The target is a peptidyl-prolyl cis-trans isomerase.

Target sequence: MNKLFNCTLLVLLSSSILAQEIEKYLIETEIGEIELVVYPEQAPITVENFRVYVEKELYTNSSFFRVCTPENEADREIRIEVIQGGNVPDSLLLAPIPIETSQKTGIKHVDGTISMARLGPNSAQSSFFICINAQPELDHNGKRNPDGYGFAAFGKVTKGMELVKEIQSEEEVDQYLVNPVKIQSIKRMH

Starting binder sequence: MEELILQRLLDKAIEAGMENNFTDEEVEERFYEIIEEYNEEKGTDLEVDSEEAEEFLARAYKRGLV

Here is the predicted structure of the unmutated complex.
Amino acid sequence: MNKLFNCTLLVLLSSSILAQEIEKYLIETEIGEIELVVYPEQAPITVENFRVYVEKELYTNSSFFRVCTPENEADREIRIEVIQGGNVPDSLLLAPIPIETSQKTGIKHVDGTISMARLGPNSAQSSFFICINAQPELDHNGKRNPDGYGFAAFGKVTKGMELVKEIQSEEEVDQYLVNPVKIQSIKRMH
Amino acid sequence: MEELILQRLLDKAIEAGMENNFTDEEVEERFYEIIEEYNEEKGTDLEVDSEEAEEFLARAYKRGLV
């Protein structure tokens, strides 16, 4: 009786957790595709911002333009592995958004995490990055940014991490790609 | 090539500014210092005037840094 009830209860709780919303997106690049999910219930402000850029087709002809590798980060104390992209022309930028920290959202910087680039905590606009391997120094209280707020993680790559690593390996000068990899479009999937 | 190097040198100035709470003018001054250090170390002659430095800063602030 007790073991059967406990199993039934666990299944119901698992079903409730699985009912959380996700949104699926496809990044089409000139060298291949990356599939990702984002978490609108956990990071509603950050996800809404990303969704609006996608709906308005503002990422069209943006690029992946900067890469952080073990080699080009070797002279730094706090090192990361990411690719950065989503550079939208200044005239098309939407308003900056308030940061949704990993402490608030529960979304940590792990392998394949997509997150917002920024300077000040509430300055993110269009540009995002994708993590290669775990990047805990990008979380809230991490040391990558000295203000301690970390970065606003909002989703995860589900397919195409080999392409992410290929972009990371492209020819660069001090982290900036010699030939940025064009983002042809970002589209929501159904 | 030189633009890519200058972007990275600017990132270093911005990072110093975040660490030390620089104003925009102090970040720009640090940028000039880092360019001079790079030129001395590498034997190059990179230069920016204030107009170019302001354009580099404006672009960097909007794209963000990680």

Every structure and effect described here came from comparing computed models of the complex, not from measurement.

The first mutant changed the binder's methionine 1 to aspartate, lysine 62 to tyrosine and valine 66 to tyrosine. Met1 had touched the target's Val173, Lys62 had met Leu93 and formed a salt bridge with Asp90, and the terminal Val66 had nestled among Ile80, Phe129, Leu138 and Phe151. With these mutations, the complex was predicted to be far less stable. The binder could not be placed reliably. Tyrosine may have been too large for valine's hydrophobic pocket, though the other mutations could have contributed.

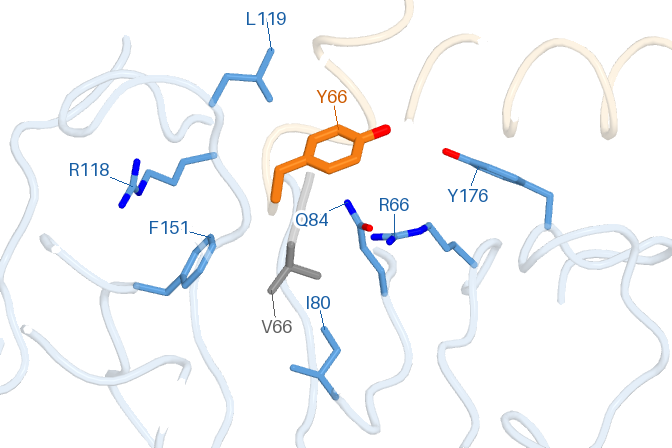
Valine 66 to tyrosine, overlaid on the earlier pose near Arg66, Ile80 and Phe151, with the old side chain gray, the new one orange and target residues blue. Dashes in these pictures mark polar contacts in a single prediction; only those that persist from model to model count as bonds in the text.

The next mutant changed only lysine 62 to alanine, removing the side chain that reached the target's Asp90 and Leu93. Introducing it left the predicted affinity about the same, and the starting design was kept. Alanine only grazed those residues and Gln125, while the backbone of the binder's Arg63 gained a hydrogen bond to Gln84. The salt bridge appeared dispensable.

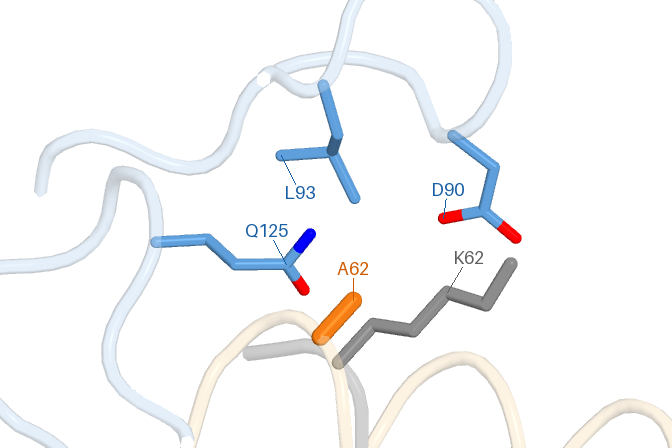
Lysine 62 to alanine, beside the target's Asp90, Leu93 and Gln125.

Aspartate 11 to serine, alanine 60 to aspartate and tyrosine 61 to lysine came together. Asp11 had leaned on and hydrogen-bonded to the target's Tyr176, Ala60 had brushed Leu119, and Tyr61 had rested against it. Once these were adopted, the modelled binder bound far more loosely. Ser11 kept the hydrogen bond but not the packing, and the binder's Met18 left Pro146, although its Leu65 reached Leu119. New charges beside the hydrophobic Leu119 may also have hurt.

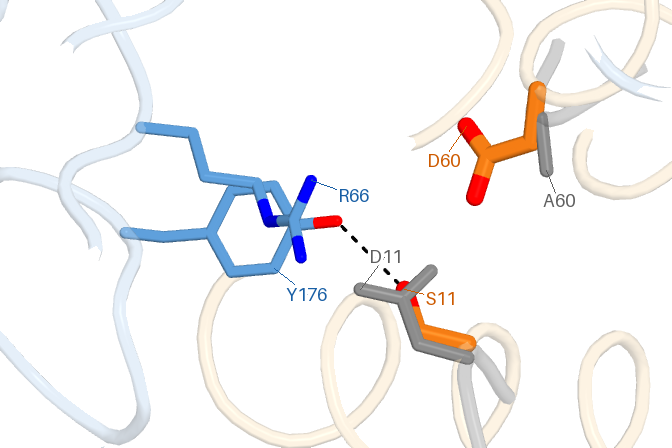
Aspartate 11 to serine and alanine 60 to aspartate, with the target's Arg66 and Tyr176.

Tyrosine 61 to histidine, at the contact with the target's Leu119, was paired with lysine 62 to alanine, beside Asp90 and Leu93. The predicted effect on binding was favorable, and this became the best design so far. His61 still lay against Leu119, the binder's Met18 joined it, and the Arg63 bond to Gln84 reappeared. Since alanine alone had been neutral, histidine probably made the difference, perhaps because its smaller ring let Met18 approach.

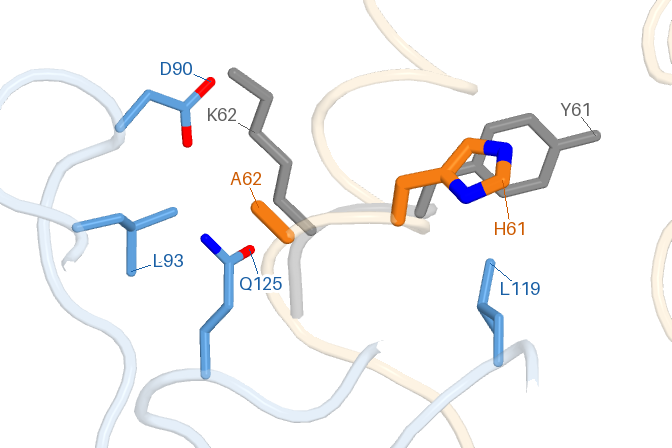
Tyrosine 61 to histidine and lysine 62 to alanine, with the target's Asp90, Leu93, Leu119 and Gln125.

Arginine 8, which lay against the target's Asp174 and Tyr176, was then changed to glutamate. With this mutation, the complex was expected to be less stable. Glu8 stayed beside Asp174 but lost Tyr176, so the likely costs were charge repulsion and reduced contact with the aromatic ring.

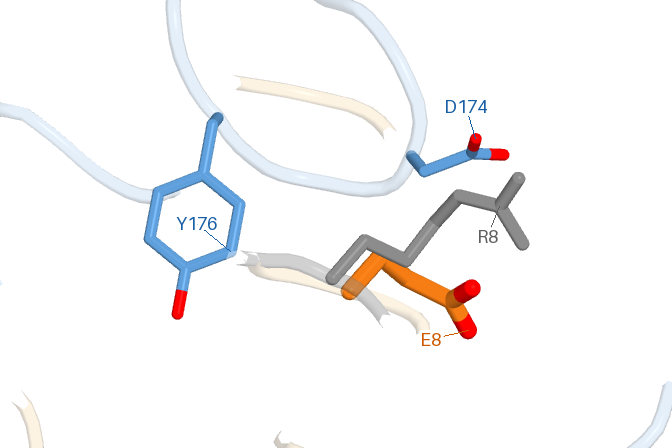
Arginine 8 to glutamate, near the target's Asp174 and Tyr176.

Glutamate 15 to tryptophan replaced a first-helix residue that formed a salt bridge with the target's Arg76. Introducing it increased the predicted affinity, giving a new best design so far. Trp15 spread across Arg76, Arg144 and Asn145. The binder's Arg8 and Lys12 also gained salt bridges to Asp75, and Arg8 a hydrogen bond to Gln175. A broad ring can stack against arginine side chains, which probably suited this loop surface better than one ion pair.

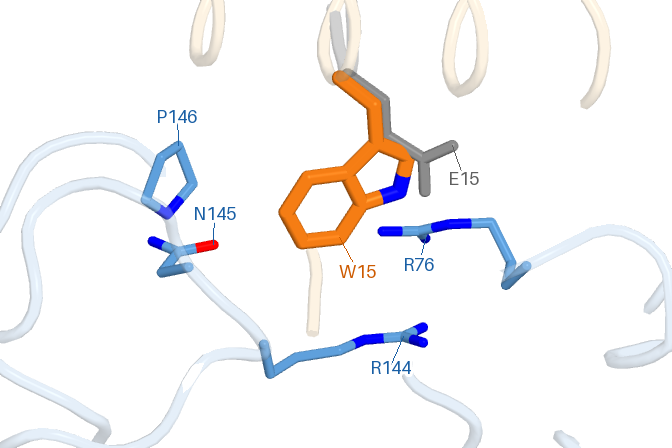
Glutamate 15 to tryptophan, with the target's Arg76, Arg144, Asn145 and Pro146.

The next mutant combined glutamate 3 to lysine, arginine 8 to asparagine and arginine 59 to threonine. Only Arg8 had made steady contacts, pairing with the target's Asp75 and Asp174 and touching Gln175 and Tyr176, while sitting near the like-charged Arg66. Once these were adopted, the binder was predicted to bind more tightly, and it became the best design so far. Asn8 kept Asp174 and Tyr176, Trp15 extended to Pro146, and Lys3 and Thr59 stayed clear of the target. Relief of repulsion may have outweighed the lost salt bridges, including Lys12's, and a lost bond from Arg63 to Tyr176, but no mutation was isolated.

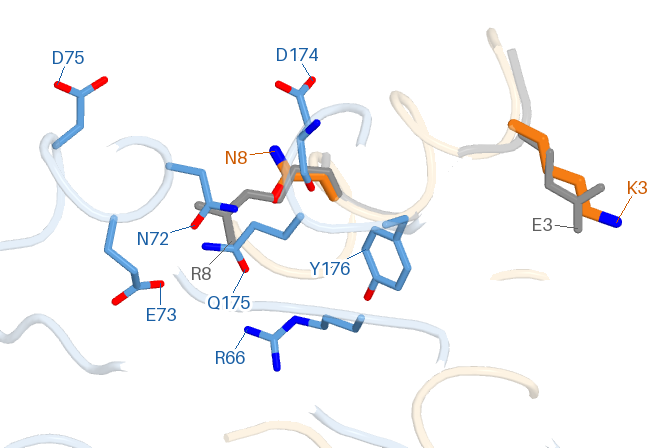
Arginine 8 to asparagine and glutamate 3 to lysine, with the target's Arg66, Asp75, Asp174, Gln175 and Tyr176.

Leucine 4 to tryptophan, isoleucine 14 to valine and glutamate 19 to aspartate followed. Leu4 had sat against the target's Val173, Tyr176 and Val178, Ile14 had skimmed Leu119, and Glu19 had rested on Pro146. The predicted effect was strongly unfavorable. Val14 moved closer to Leu119, but Trp4 kept only Tyr176, Asp19 scarcely reached Pro146, and the binder's Asn8 lost Tyr176. Tryptophan was plausibly too bulky and aspartate too short.

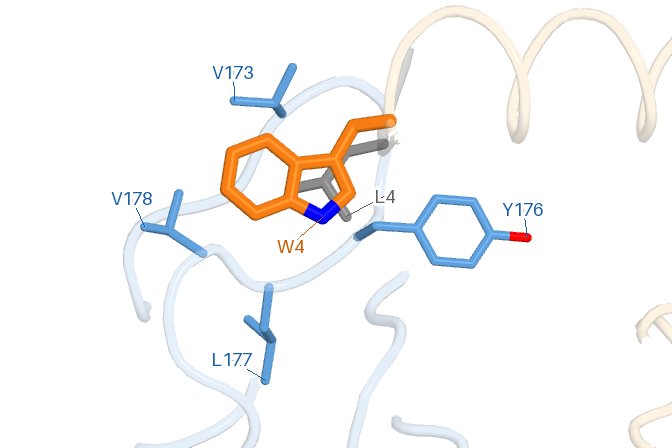
Leucine 4 to tryptophan, with the target's Val173, Tyr176, Leu177 and Val178.

Leucine 4 to phenylalanine, on the same hydrophobic patch, was combined with alanine 62 to lysine, where alanine had only grazed the target's Asp90, Leu93 and Gln125. With both, the modelled complex was less stable. Phe4 retained leucine's partners and Lys62 restored the salt bridge, yet Asn8 again lost Tyr176. Since lysine and alanine had been interchangeable earlier, the ring at position 4 was the likelier cause.

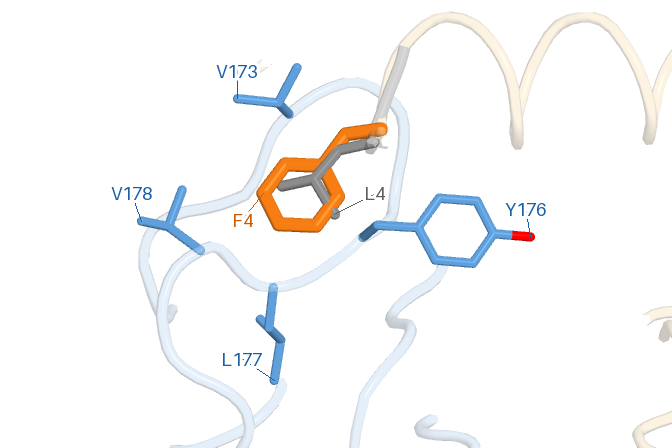
Leucine 4 to phenylalanine, with the target's Val173, Tyr176, Leu177 and Val178.

Another mutant changed tyrosine 38 to asparagine, histidine 61 to tryptophan and arginine 63 to asparagine. Tyr38 had brushed the target's Asp174, His61 had met Leu119, and Arg63 had lain against Phe65 while its backbone bonded to Gln84 and Ser127. Introducing these left the predicted affinity essentially unchanged, and they were not kept. Asn38 made no lasting contact, but Trp61 and Asn63 preserved their predecessors' contacts. Position 63 seemed to work mainly through its backbone, and Trp61 suggested that small size was not the whole explanation for histidine's earlier gain.

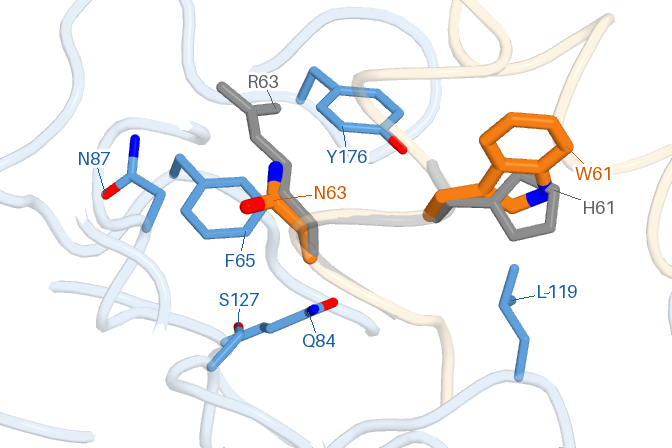
Arginine 63 to asparagine and histidine 61 to tryptophan, with the target's Phe65, Gln84, Leu119 and Ser127.

Alanine 62 to arginine, near the target's Asp90, came with arginine 63 to proline, at the backbone bonds to Gln84 and Ser127. Once these were adopted, the binder was expected to bind far more loosely. Arg62 found no steady partner, and Pro63 kept Phe65 but lost the hydrogen bonds. The binder's Met18 also left Pro146, while Leu65 reached Leu119. Proline lacks an amide hydrogen and constrains the backbone, so it may have distorted the helix end.

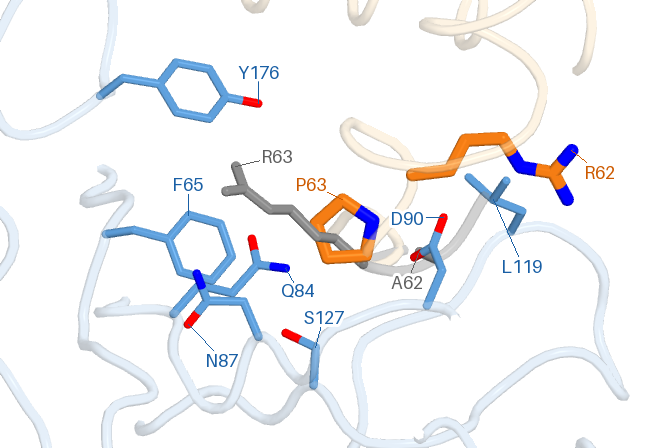
Arginine 63 to proline and alanine 62 to arginine, with the target's Phe65, Gln84, Asp90 and Ser127.

Leucine 4 to lysine and isoleucine 5 to leucine altered neighbors that both touched the target's Val173. The predicted effect on binding was unfavorable. Lys4 kept leucine's partners and hydrogen-bonded to the backbone of Leu177, but Leu5 left Val173 and merely brushed Asp174, and Asn8 lost Tyr176. The new bond apparently did not make up for the lost packing or a charge on a hydrophobic patch.

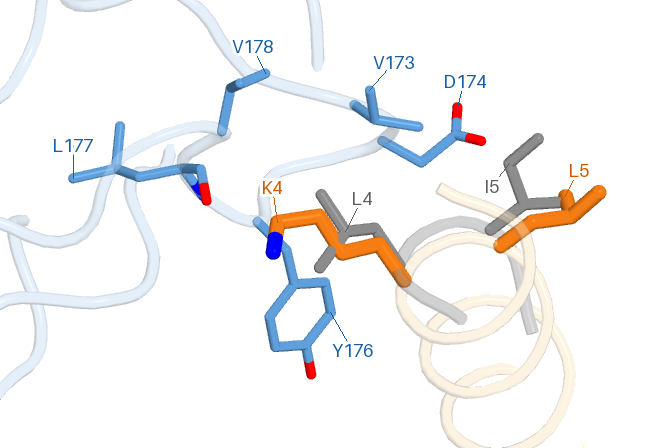
Leucine 4 to lysine and isoleucine 5 to leucine, with the target's Val173, Asp174, Tyr176, Leu177 and Val178.

Leucine 4 to isoleucine was paired with glutamate 19 to aspartate, changing residues at the target's Val173 patch and Pro146, respectively. With these mutations, the complex was predicted to be far less stable. Ile4 missed Val178, Asn8 lost Tyr176, Asp19 hardly reached Pro146, and Trp15 slipped off it. Both mutants containing Asp19 fared worse than the other position 4 mutants, hinting that the shorter acid added a cost of its own.

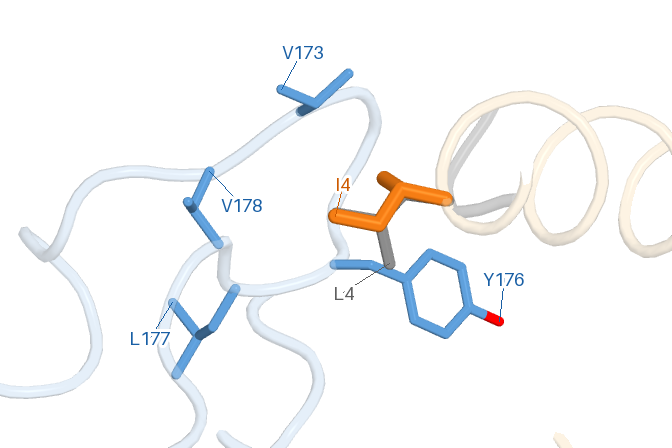
Leucine 4 to isoleucine, with the target's Val173, Tyr176, Leu177 and Val178.

Alanine 60 to asparagine changed a residue that skimmed the target's Leu119, and valine 66 to glutamate changed the one in the pocket by Phe129 and Phe151. Introducing them sharply decreased the predicted affinity. No dependable binding mode emerged. Burying a charge among hydrophobic side chains is costly, making Glu66 the likelier cause, though it was not tested alone.

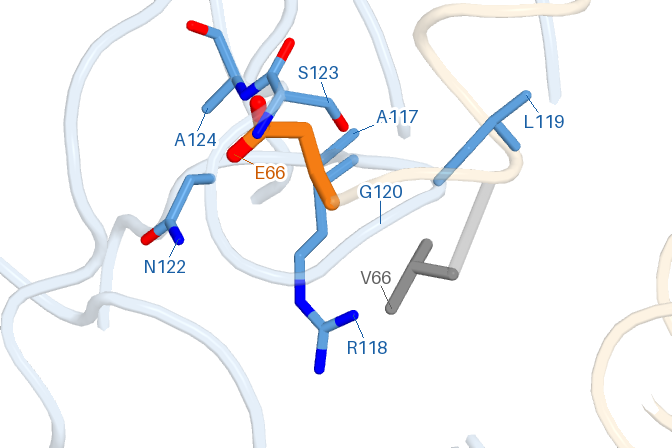
Valine 66 to glutamate, overlaid on the earlier pose near the target's Ala117, Arg118 and Leu119.

Aspartate 11 to leucine, histidine 61 to glutamine and leucine 65 to histidine came together. Asp11 had hydrogen-bonded to the target's Tyr176, His61 had met Leu119, and the Leu65 backbone had paired with that of Arg118. Once these were adopted, the modelled binder bound far more loosely. Its placement was too uncertain for contacts to explain why, although a leucine side chain could not have kept the bond to Tyr176.

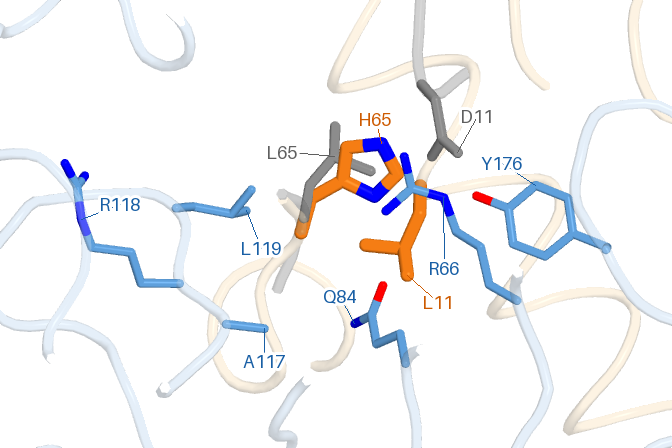
Leucine 65 to histidine and aspartate 11 to leucine, with the target's Gln84, Arg118, Leu119 and Tyr176.

The best design overall carried glutamate 3 to lysine, arginine 8 to asparagine, glutamate 15 to tryptophan, arginine 59 to threonine, tyrosine 61 to histidine and lysine 62 to alanine. It was predicted to bind far better than the starting design, with a confidently modelled interface.

Final binder sequence: MEKLILQNLLDKAIWAGMENNFTDEEVEERFYEIIEEYNEEKGTDLEVDSEEAEEFLATAHARGLV

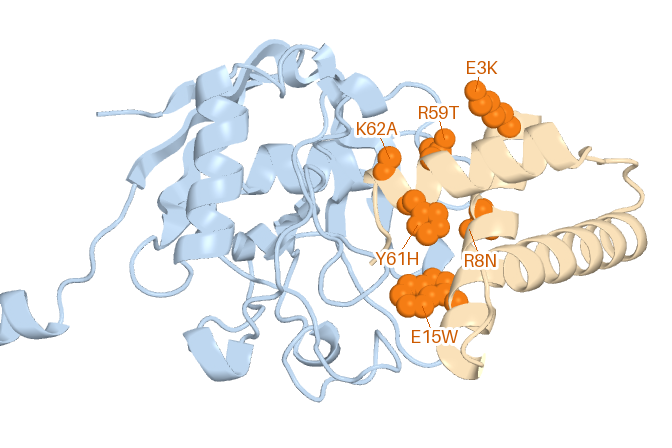
The final complex, with the target pale blue, the binder pale orange and the side chains that differ from the start as orange spheres.

The predictions favored a binder whose tail placed a small hydrophobic residue, Val66, among the target's Ile80, Phe129, Leu138 and Phe151. Backbone hydrogen bonds from binder residues 63 to 66 held that tail to the target's Gln84, Ser127, Arg118, Arg66 and Arg144. Mutants with proline at 63, or tyrosine or glutamate at 66, fared badly, always alongside other mutations. A ring at 61, histidine in the best design, suited Leu119, while position 62 needed no salt bridge.

Along the binder's first helix, the predictions favored leucine at 4 against the target's Val173, Tyr176 and Val178. Every mutant replacing it did worse and lost the contact between position 8 and Tyr176. They also favored neutral asparagine at 8, where glutamate should be avoided, aspartate at 11 for Tyr176, tryptophan at 15 across Arg76 and Arg144, and glutamate over aspartate at 19 to reach Pro146. Overall, well-fitted packing and intact backbone bonds appeared to matter more than added salt bridges.